The target is the core-binding (CB) domain-containing protein from Lachnospiraceae: MDDLLITDSSVKKLTVNTLFERYMATKNIKERTKKNYIRMWDYRIRNTLGNIRVVDFKTSHVRTFFSALSDEGLAHSTIKGLYGLLNPSFELAVEDGIIRKNPVTGTLGDYGAPAKEKEALILEQ

The starting design is a 71-residue minibinder: MKLKLPKNYYKSPDFMDIVFEIQDLAEENGDIDVPDLEDVKSRKEFDEYYKSLDKWLDKNGDKYYKKLKKQ

Structure prediction before any mutation:
Amino acid sequence: MDDLLITDSSVKKLTVNTLFERYMATKNIKERTKKNYIRMWDYRIRNTLGNIRVVDFKTSHVRTFFSALSDEGLAHSTIKGLYGLLNPSFELAVEDGIIRKNPVTGTLGDYGAPAKEKEALILEQ
Amino acid sequence: MKLKLPKNYYKSPDFMDIVFEIQDLAEENGDIDVPDLEDVKSRKEFDEYYKSLDKWLDKNGDKYYKKLKKQ
């Protein structure tokens, strides 16, 4: 068990945050767009799900996370946006052979508060 | 009529790639001003941004999806 497993041990240490950073590094998009998506990640994922090791990550982690956000009153569109960062990040892990199945796919459901929106302030964009 | 983003596009692992490309294209065309989220200061502002993005995608996403797919 000498140093033959150092790459395997490195994969087992990979966190969800590092996976997201790898995902963002694969994107040929404008720097500002990339910074905005990193800021969205920093909003609720970096200090929660982001610290979990990818190989230990389970679908129940995501469902518990979204349920907690829904209980806090976050809107469905916000939870949908966070799902939209988690899901492709984990698909990269599948493509790279780190995990066999994407644990995020299918977890979005109906989480999020259906509270009324204030549309008028945004229509002038 | 069926050349639209799938109703459940957000469930696809490719969802954010499509959104990235749509936002970049729309900004290049001058159709939107993407805010600098480093200036967003509160949870409420984040929630309103996500709602605005989702609503904008519902209204405009299909035309940009077609441009990306050249259909």

The binder's first helix lies against target Lys27, Lys30, Arg32 and Tyr37. A loop then runs past target Asn36 and Arg39, and the second helix covers target Met40, Tyr43, Leu74, Ala75, Ser77 and Thr78. Nothing here has been measured: all structures and effects on binding are computed.

Each variant is compared with the baseline, the best design so far. Mutations are always in the binder, and the residues they contact are always the target's.

What happens with glutamine 23 to alanine, glutamate 27 to aspartate, arginine 43 to proline and phenylalanine 46 to tyrosine? Gln23 has no steady contact, Glu27 pairs with Arg32, Arg43 touches Tyr43, Glu72 and Leu74, and Phe46 rests on Arg39, Met40 and Tyr43.

Result: The set is predicted to be deleterious. No reliable binding pose emerges, so the cause is unclear.

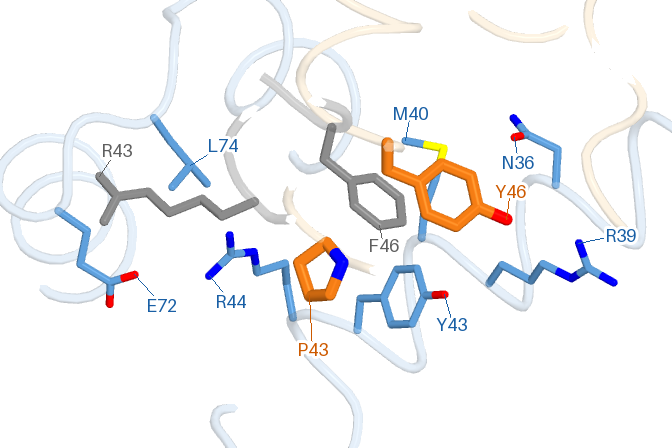
Binder phenylalanine 46 to tyrosine and arginine 43 to proline near target Met40, Tyr43 and Leu74, with old side chains gray, new ones orange and target residues blue. Throughout, dashed lines are the polar contacts of just the one model drawn; only those that persist from model to model count as bonds in the text.

How do phenylalanine 15 to tyrosine, phenylalanine 20 to tyrosine and tyrosine 50 to methionine fare? Phe15 touches Gly84, Phe20 touches Tyr37, and Tyr50 lies on Met40, Ser77 and Thr78.

Result: They are computed to be favorable, and all three enter the baseline. Tyr15 loses steady contact, while Met50 keeps the same partners. Tyr20 packs against Tyr23, Lys27, Tyr37 and Leu85 and hydrogen-bonds to the Gly84 backbone, so its added hydroxyl may contribute.

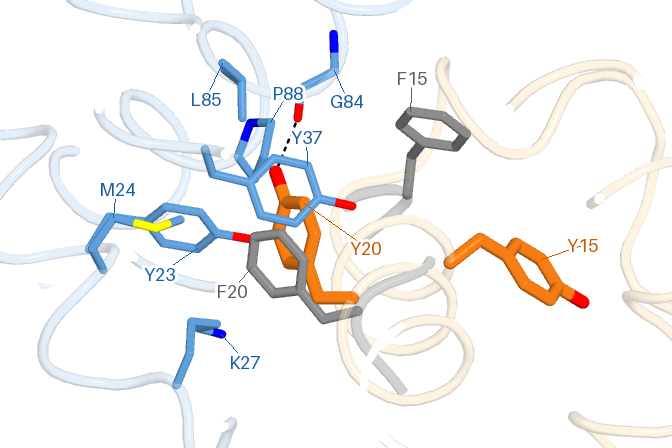
Binder phenylalanines 15 and 20 to tyrosine, with target Tyr23, Lys27, Tyr37 and Gly84.

What about valine 34 to serine, glutamate 38 to alanine, aspartate 47 to proline and lysine 51 to methionine? Val34 makes a backbone hydrogen bond with Arg32, Glu38 grazes Arg39, Asp47 hydrogen-bonds to Thr78 and the Ala75 backbone, and Lys51 touches Ala75.

Result: The prediction is strongly unfavorable, with no trustworthy pose. Proline cannot make aspartate's side-chain hydrogen bonds and may distort the helix.

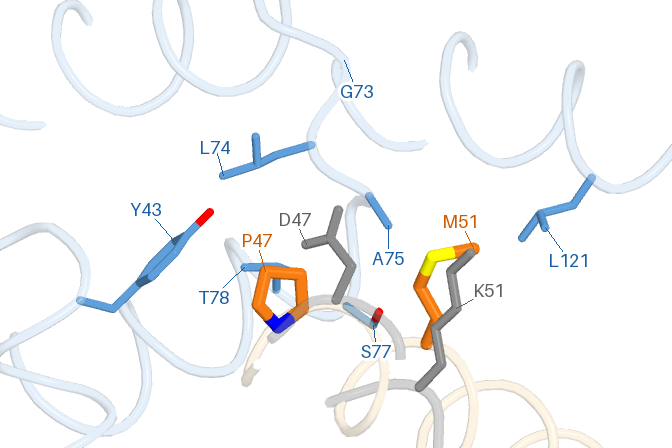
Binder aspartate 47 to proline and lysine 51 to methionine, near target Leu74, Ala75 and Thr78.

What follows from tyrosine 10 to lysine with glutamine 23 to proline? Tyr10 leans on Lys80, Tyr83 and Leu108, and Gln23 now hydrogen-bonds to Tyr37.

Result: The pair is predicted to be very harmful, and the binder cannot be placed with confidence. Losing the ring or putting proline inside the first helix could each be responsible.

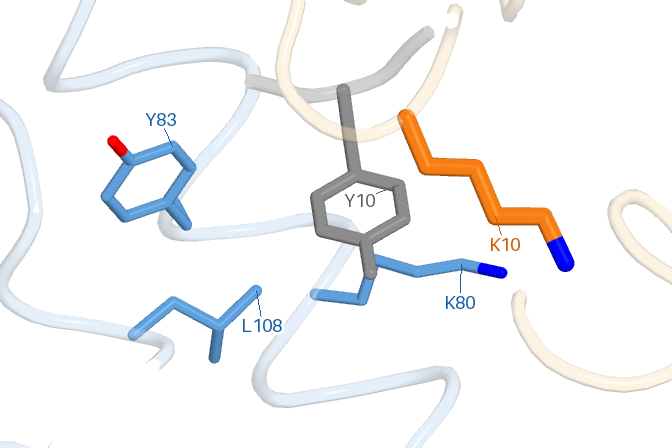
Binder tyrosine 10 to lysine, overlaid on the earlier pose beside target Lys80, Tyr83 and Leu108.

What is the effect of valine 40 to isoleucine and arginine 43 to leucine? Val40 has no steady contact in this baseline. Arg43 touches Leu74 and hydrogen-bonds to the Glu72 backbone, close to the like-charged Arg44.

Result: This variant is predicted to be beneficial and becomes the baseline. The pose shifts, Ile40 makes backbone hydrogen bonds with Arg39 and Tyr43, and Leu43 packs against Tyr43, Arg44 and Leu74. Trading charge repulsion for nonpolar contact plausibly helps.

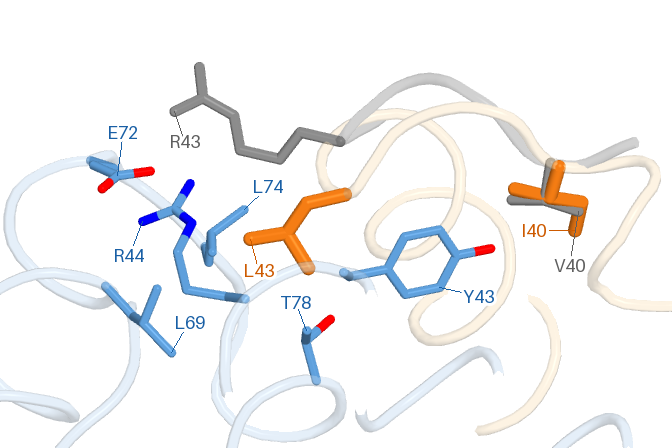
Binder arginine 43 to leucine and valine 40 to isoleucine, with target Tyr43, Arg44 and Leu74.

How does the binder respond to lysine 11 to glutamine, aspartate 17 to serine and phenylalanine 46 to tyrosine? Lys11 brushes Asn87, Asp17 forms a salt bridge with Lys27 and hydrogen bonds with Tyr37, and Phe46 sits on Met40, Tyr43 and Thr78.

Result: Together they are computed to be highly unfavorable. Gln11 gains a backbone hydrogen bond with Asn87, but Ser17 keeps only a hydrogen bond to Lys27, and Tyr46 loses Thr78. The missing charge pair may matter, as may a hydroxyl in a largely nonpolar pocket.

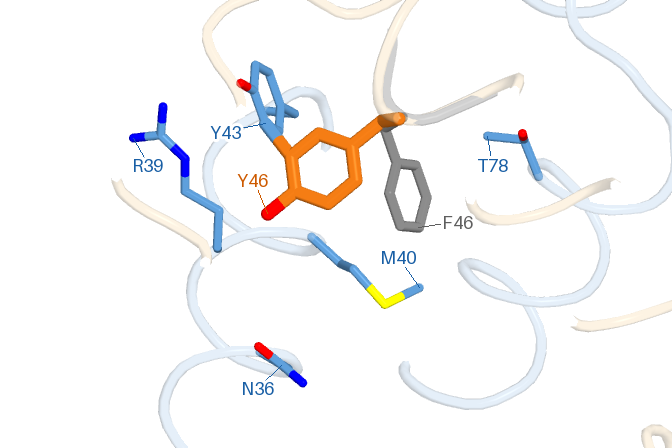
Binder phenylalanine 46 to tyrosine, among target Met40, Tyr43 and Thr78.

What do tyrosine 10 to phenylalanine and glutamate 27 to lysine do? Tyr10 touches Leu108, and Glu27 pairs with Arg32.

Result: The predicted effect is neutral, and the baseline stays. In a shifted pose, Phe10 makes a backbone hydrogen bond with Lys80 and Lys27 has no steady partner. Both the hydroxyl and the salt bridge seem dispensable, although a new pairing of binder Glu21 with target Lys30 may compensate.

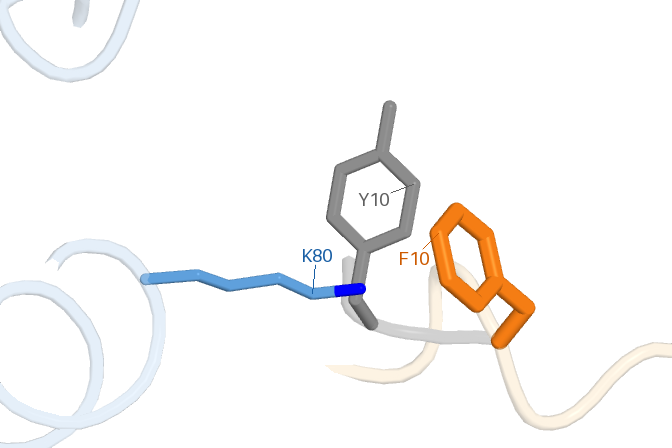
Binder tyrosine 10 to phenylalanine beside target Lys80, with the old binder overlaid on the new pose.

What comes of tyrosine 15 to asparagine, leucine 37 to threonine and methionine 50 to tyrosine? Tyr15 now touches Lys80 and Gly84, and Met50 touches Ser77 and Thr78. Leu37 packs against Asn36, Arg39 and Met40, with backbone hydrogen bonds to Asn36, Arg39 and Tyr43.

Result: A strongly deleterious effect is predicted. The binder moves, Asn15 loses contact, Tyr50 lies on Met40 and Thr78, and Thr37 only touches Arg39. Threonine may fill leucine's place too poorly to hold the loop's hydrogen bonds.

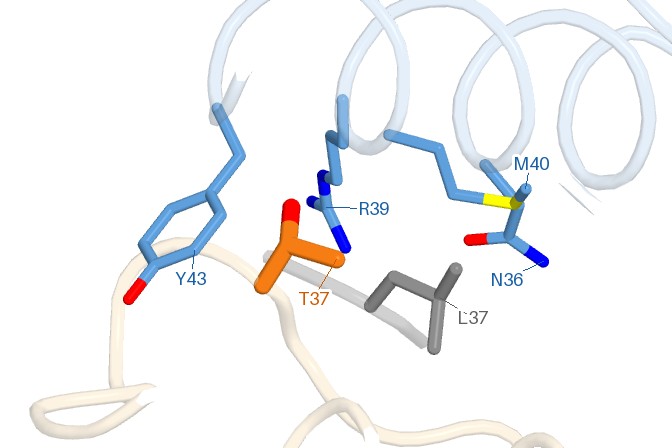
Binder leucine 37 to threonine, with target Asn36, Arg39, Met40 and Tyr43.

How about aspartate 36 to serine, lysine 41 to glutamine and aspartate 47 to tyrosine? Asp36 skims Arg32 and Asn36, Lys41 makes a backbone hydrogen bond with Arg39, and Asp47 touches Leu74 while bonding to Ala75 and Thr78.

Result: These are computed to be very unfavorable, leaving no dependable pose. A bulky ring may be unable to reproduce aspartate's short-reach hydrogen bonds.

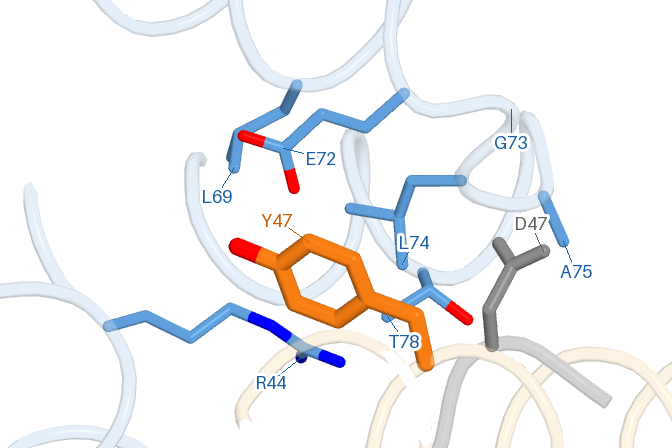
Binder aspartate 47 to tyrosine, near target Leu74, Ala75 and Thr78.

What happens with tyrosine 10 to glutamate, aspartate 24 to serine, leucine 37 to arginine and phenylalanine 46 to aspartate? Tyr10 touches Leu108, Asp24 pairs with Lys30 and Arg32, and Leu37 and Phe46 both pack around Met40.

Result: The combination is predicted to be severely harmful, and the complex is too uncertain to read. Three packing residues become charged and the Asp24 salt bridges are removed, so several causes are plausible.

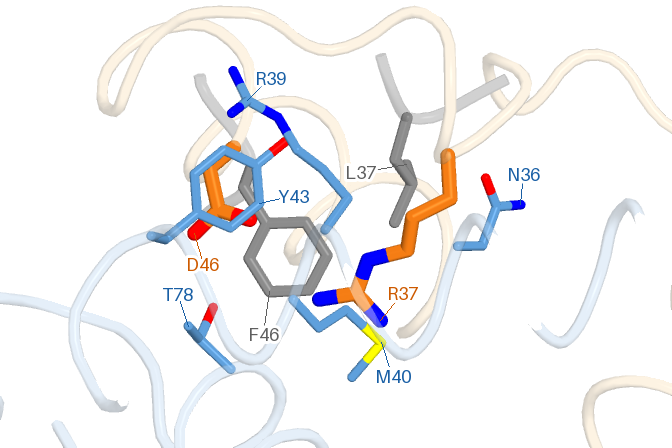
Binder leucine 37 to arginine and phenylalanine 46 to aspartate, overlaid on the earlier pose by target Arg39, Met40 and Tyr43.

How do asparagine 29 to glutamine, valine 34 to proline, aspartate 58 to glutamate and lysine 69 to leucine fare? Only Val34 has steady contact, packing against Arg32 and making a backbone hydrogen bond with it.

Result: The four are predicted to be helpful and are carried forward. Pro34 keeps the hydrogen bond, and the other three remain off the interface. As the pose shifts, target Arg32 swaps its salt bridge from binder Asp24 to Asp36. Proline may stiffen the loop, though its share cannot be separated.

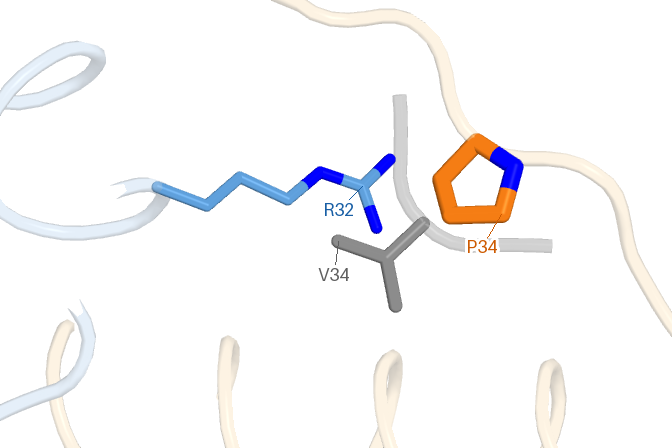
Binder valine 34 to proline, beside target Arg32.

What about tyrosine 10 to lysine with lysine 67 to leucine? Tyr10 now packs against Lys80 and Ala115 and makes a backbone hydrogen bond with Lys80. Lys67 has no steady contact.

Result: The pair is computed to be unfavorable. Leu67 stays clear of the target, while Lys10 keeps the backbone bond but loses the packing. A positive charge probably suits the neighborhood of target Lys80 less than a ring does.

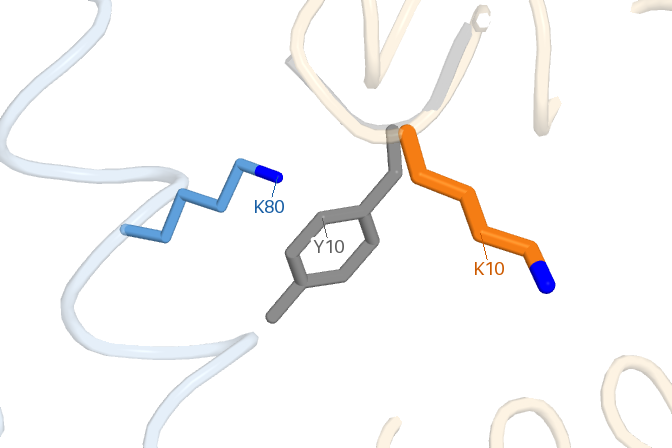
Binder tyrosine 10 to lysine beside target Lys80, with the old binder overlaid on the new pose.

What if tyrosine 10 to lysine comes with tyrosine 20 to serine, phenylalanine 46 to leucine and methionine 50 to phenylalanine? Tyr10 touches Lys80 and Ala115, and Tyr20 now lies on Thr33, Asn36 and Tyr37. Phe46 covers Met40, Tyr43 and Thr78, and Met50 touches Ser77 and Thr78.

Result: The variant is predicted to be deleterious. Phe50 reaches further, to Met40 and Gly81, but Lys10 and Leu46 make only glancing contact, and Ser20 just hydrogen-bonds to Thr33. Losing three rings likely outweighs gaining one.

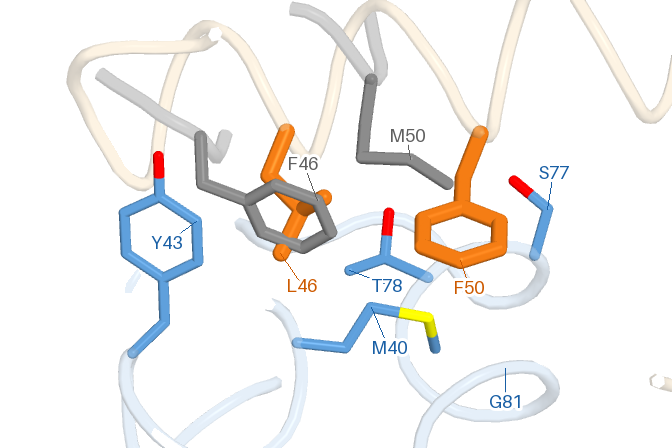
Binder methionine 50 to phenylalanine and phenylalanine 46 to leucine, with target Met40, Tyr43, Ser77 and Thr78.

And tyrosine 10 to lysine with aspartate 14 to asparagine? Tyr10 rests on Lys80 and Ala115, while Asp14 has no steady partner.

Result: A harmful effect is predicted. Asn14 finds no partner, Lys10 hardly reaches Lys80, and the binder shifts, loosening its loop from target Arg32 and Asn36. This again suggests that the ring at position 10 helps seat the binder.

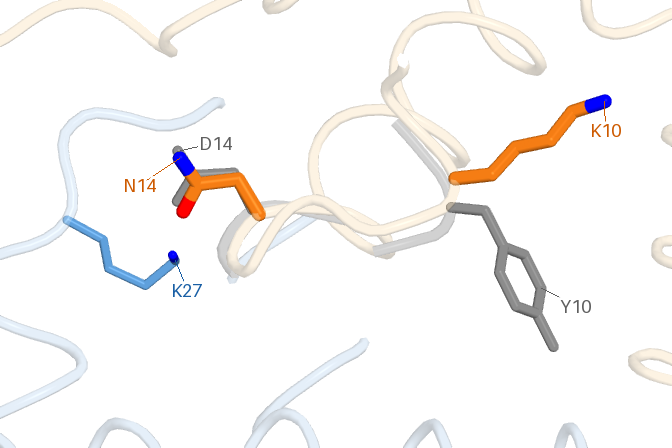
Binder tyrosine 10 to lysine and aspartate 14 to asparagine, with target Lys27 and the old binder overlaid on the new pose.

What is the effect of glutamine 23 to leucine and aspartate 31 to glutamate? Neither residue steadily touches the target in this baseline.

Result: The mutations are computed to be favorable, and both join the baseline. Neither new side chain makes steady contact, so the interface does not explain the gain.

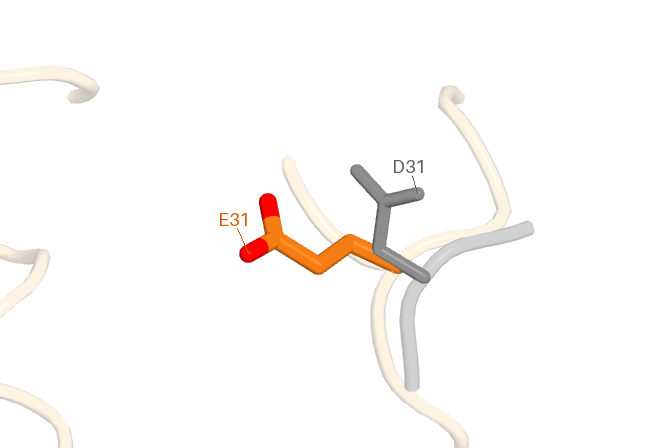
Binder aspartate 31 to glutamate, with no target residue near enough to be drawn.

What follows from leucine 37 to phenylalanine and aspartate 47 to threonine? Leu37 holds the loop against Asn36, Arg39, Met40 and Tyr43, and Asp47 hydrogen-bonds to Ala75 and Thr78.

Result: They are predicted to be strongly deleterious. In a shifted pose, Phe37 retains only Asn36 and Arg39, and Thr47 turns to Tyr43. Binder Leu43 also loses target Arg44 and Leu74. Position 37 appears to need leucine's shape as well as its nonpolar character.

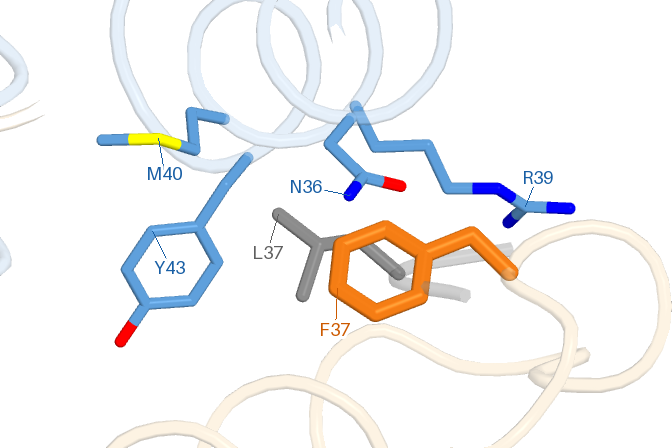
Binder leucine 37 to phenylalanine, with target Asn36, Arg39, Met40 and Tyr43.

How does the binder respond to glutamate 27 to arginine, leucine 37 to lysine, phenylalanine 46 to leucine and aspartate 54 to asparagine? Glu27 pairs with Arg32, Leu37 and Phe46 pack around Met40, and Asp54 touches Ser77.

Result: The computed outcome is highly unfavorable. The pose moves, Arg27 faces the like-charged Arg32, Lys37 loses all steady contact, Leu46 loses Thr78, and Asn54 stays on Ser77. Since an earlier variant tolerates a positive charge at 27, the lost packing is the likelier cause.

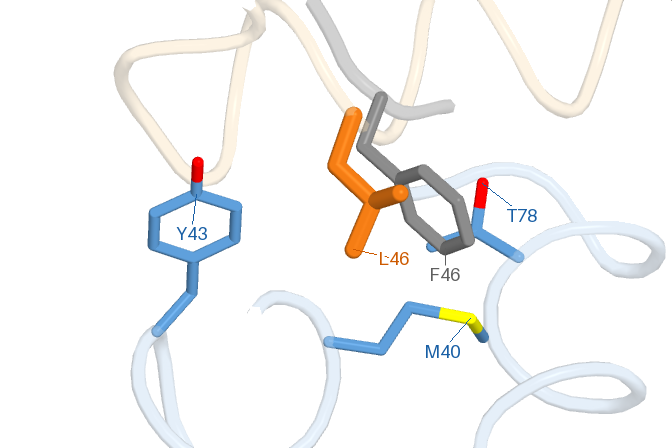
Binder phenylalanine 46 to leucine, among target Met40, Tyr43 and Thr78.

What do glutamate 27 to leucine, isoleucine 40 to glutamine and aspartate 47 to leucine do? Glu27 pairs with Arg32, Ile40 makes backbone hydrogen bonds with Arg39 and Tyr43, and Asp47 bonds to Ala75 and Thr78.

Result: The set is predicted to be very harmful, and no credible pose is found. Leucine is near aspartate in size but has no polar side-chain atoms, which may leave those target groups unpaired.

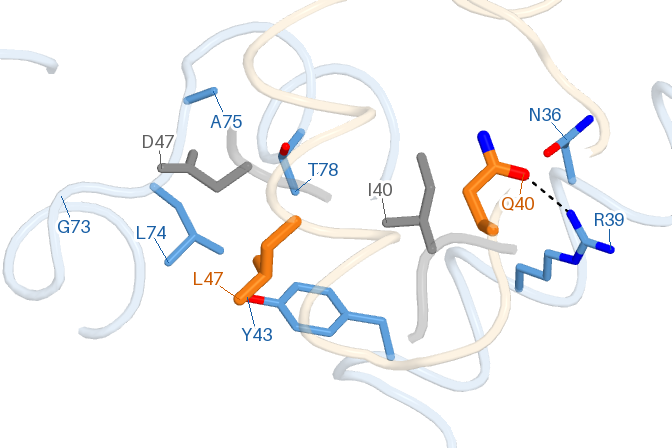
Binder aspartate 47 to leucine and isoleucine 40 to glutamine, with target Arg39, Tyr43, Ala75 and Thr78.

What comes of aspartate 17 to leucine, glutamate 38 to tyrosine and phenylalanine 46 to lysine? Asp17 engages Lys27 and Tyr37, Glu38 grazes Lys35 and Arg39, and Phe46 lies on Met40, Tyr43 and Thr78.

Result: This variant is computed to be strongly unfavorable. The binder shifts and Tyr38 packs against Arg39, but Leu17 keeps only a backbone bond with Tyr37, and Lys46 touches only Tyr43. Losing both the salt bridge and the ring probably accounts for much of the effect.

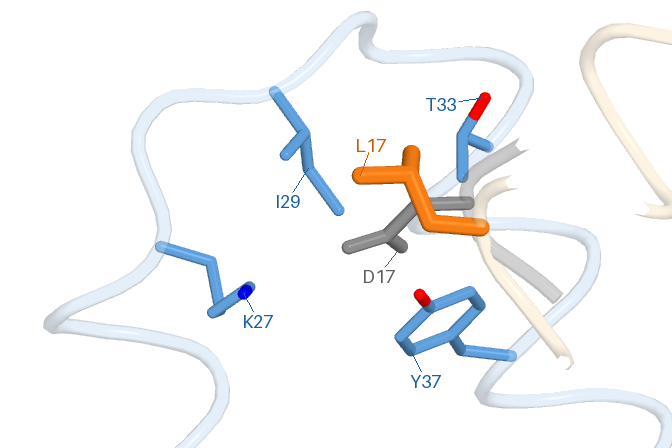
Binder aspartate 17 to leucine, near target Lys27 and Tyr37.

The best design overall is the baseline completed by glutamine 23 to leucine and aspartate 31 to glutamate: MKLKLPKNYYKSPDYMDIVYEILDLAEEQGEIDPPDLEDIKSLKEFDEYMKSLDKWLEKNGDKYYKKLLKQ

It also carries Tyr15, Tyr20, Gln29, Pro34, Ile40, Leu43, Met50, Glu58 and Leu69. It is predicted to be far better than the starting design, with a confidently modelled interface.

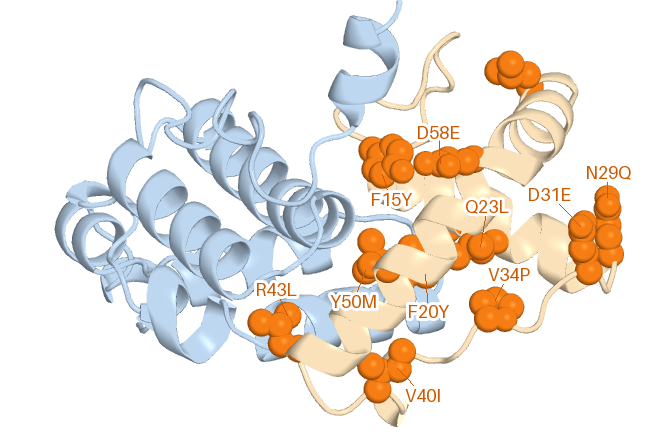
The whole final complex, with the target pale blue, the binder pale orange and side chains that differ from the start as orange spheres.

What does this target want from a binder? No mutation is tested alone, so each preference is an inference. The predictions favor a nonpolar center, with binder Leu37 and Phe46 around target Met40, Leu43 against target Tyr43, Arg44 and Leu74, and Met50 over target Ser77 and Thr78. They favor a loop, carrying Pro34, Leu37 and Ile40, that makes backbone hydrogen bonds with target Arg32, Asn36, Arg39 and Tyr43.

Around that center, they favor aromatic rings at binder positions 10, 15 and 20, Asp17 facing target Lys27 and Tyr37, and Asp47 bonding to target Ala75 and Thr78. Binder Asp24, Glu27 and Asp36 complement target Lys30 and Arg32, although the Glu27 salt bridge appears expendable.

The predictions argue against charge at binder position 10, arginine at 43 beside target Arg44, proline within the helices, and replacing Asp17, Leu37, Phe46 or Asp47, even with a similar side chain.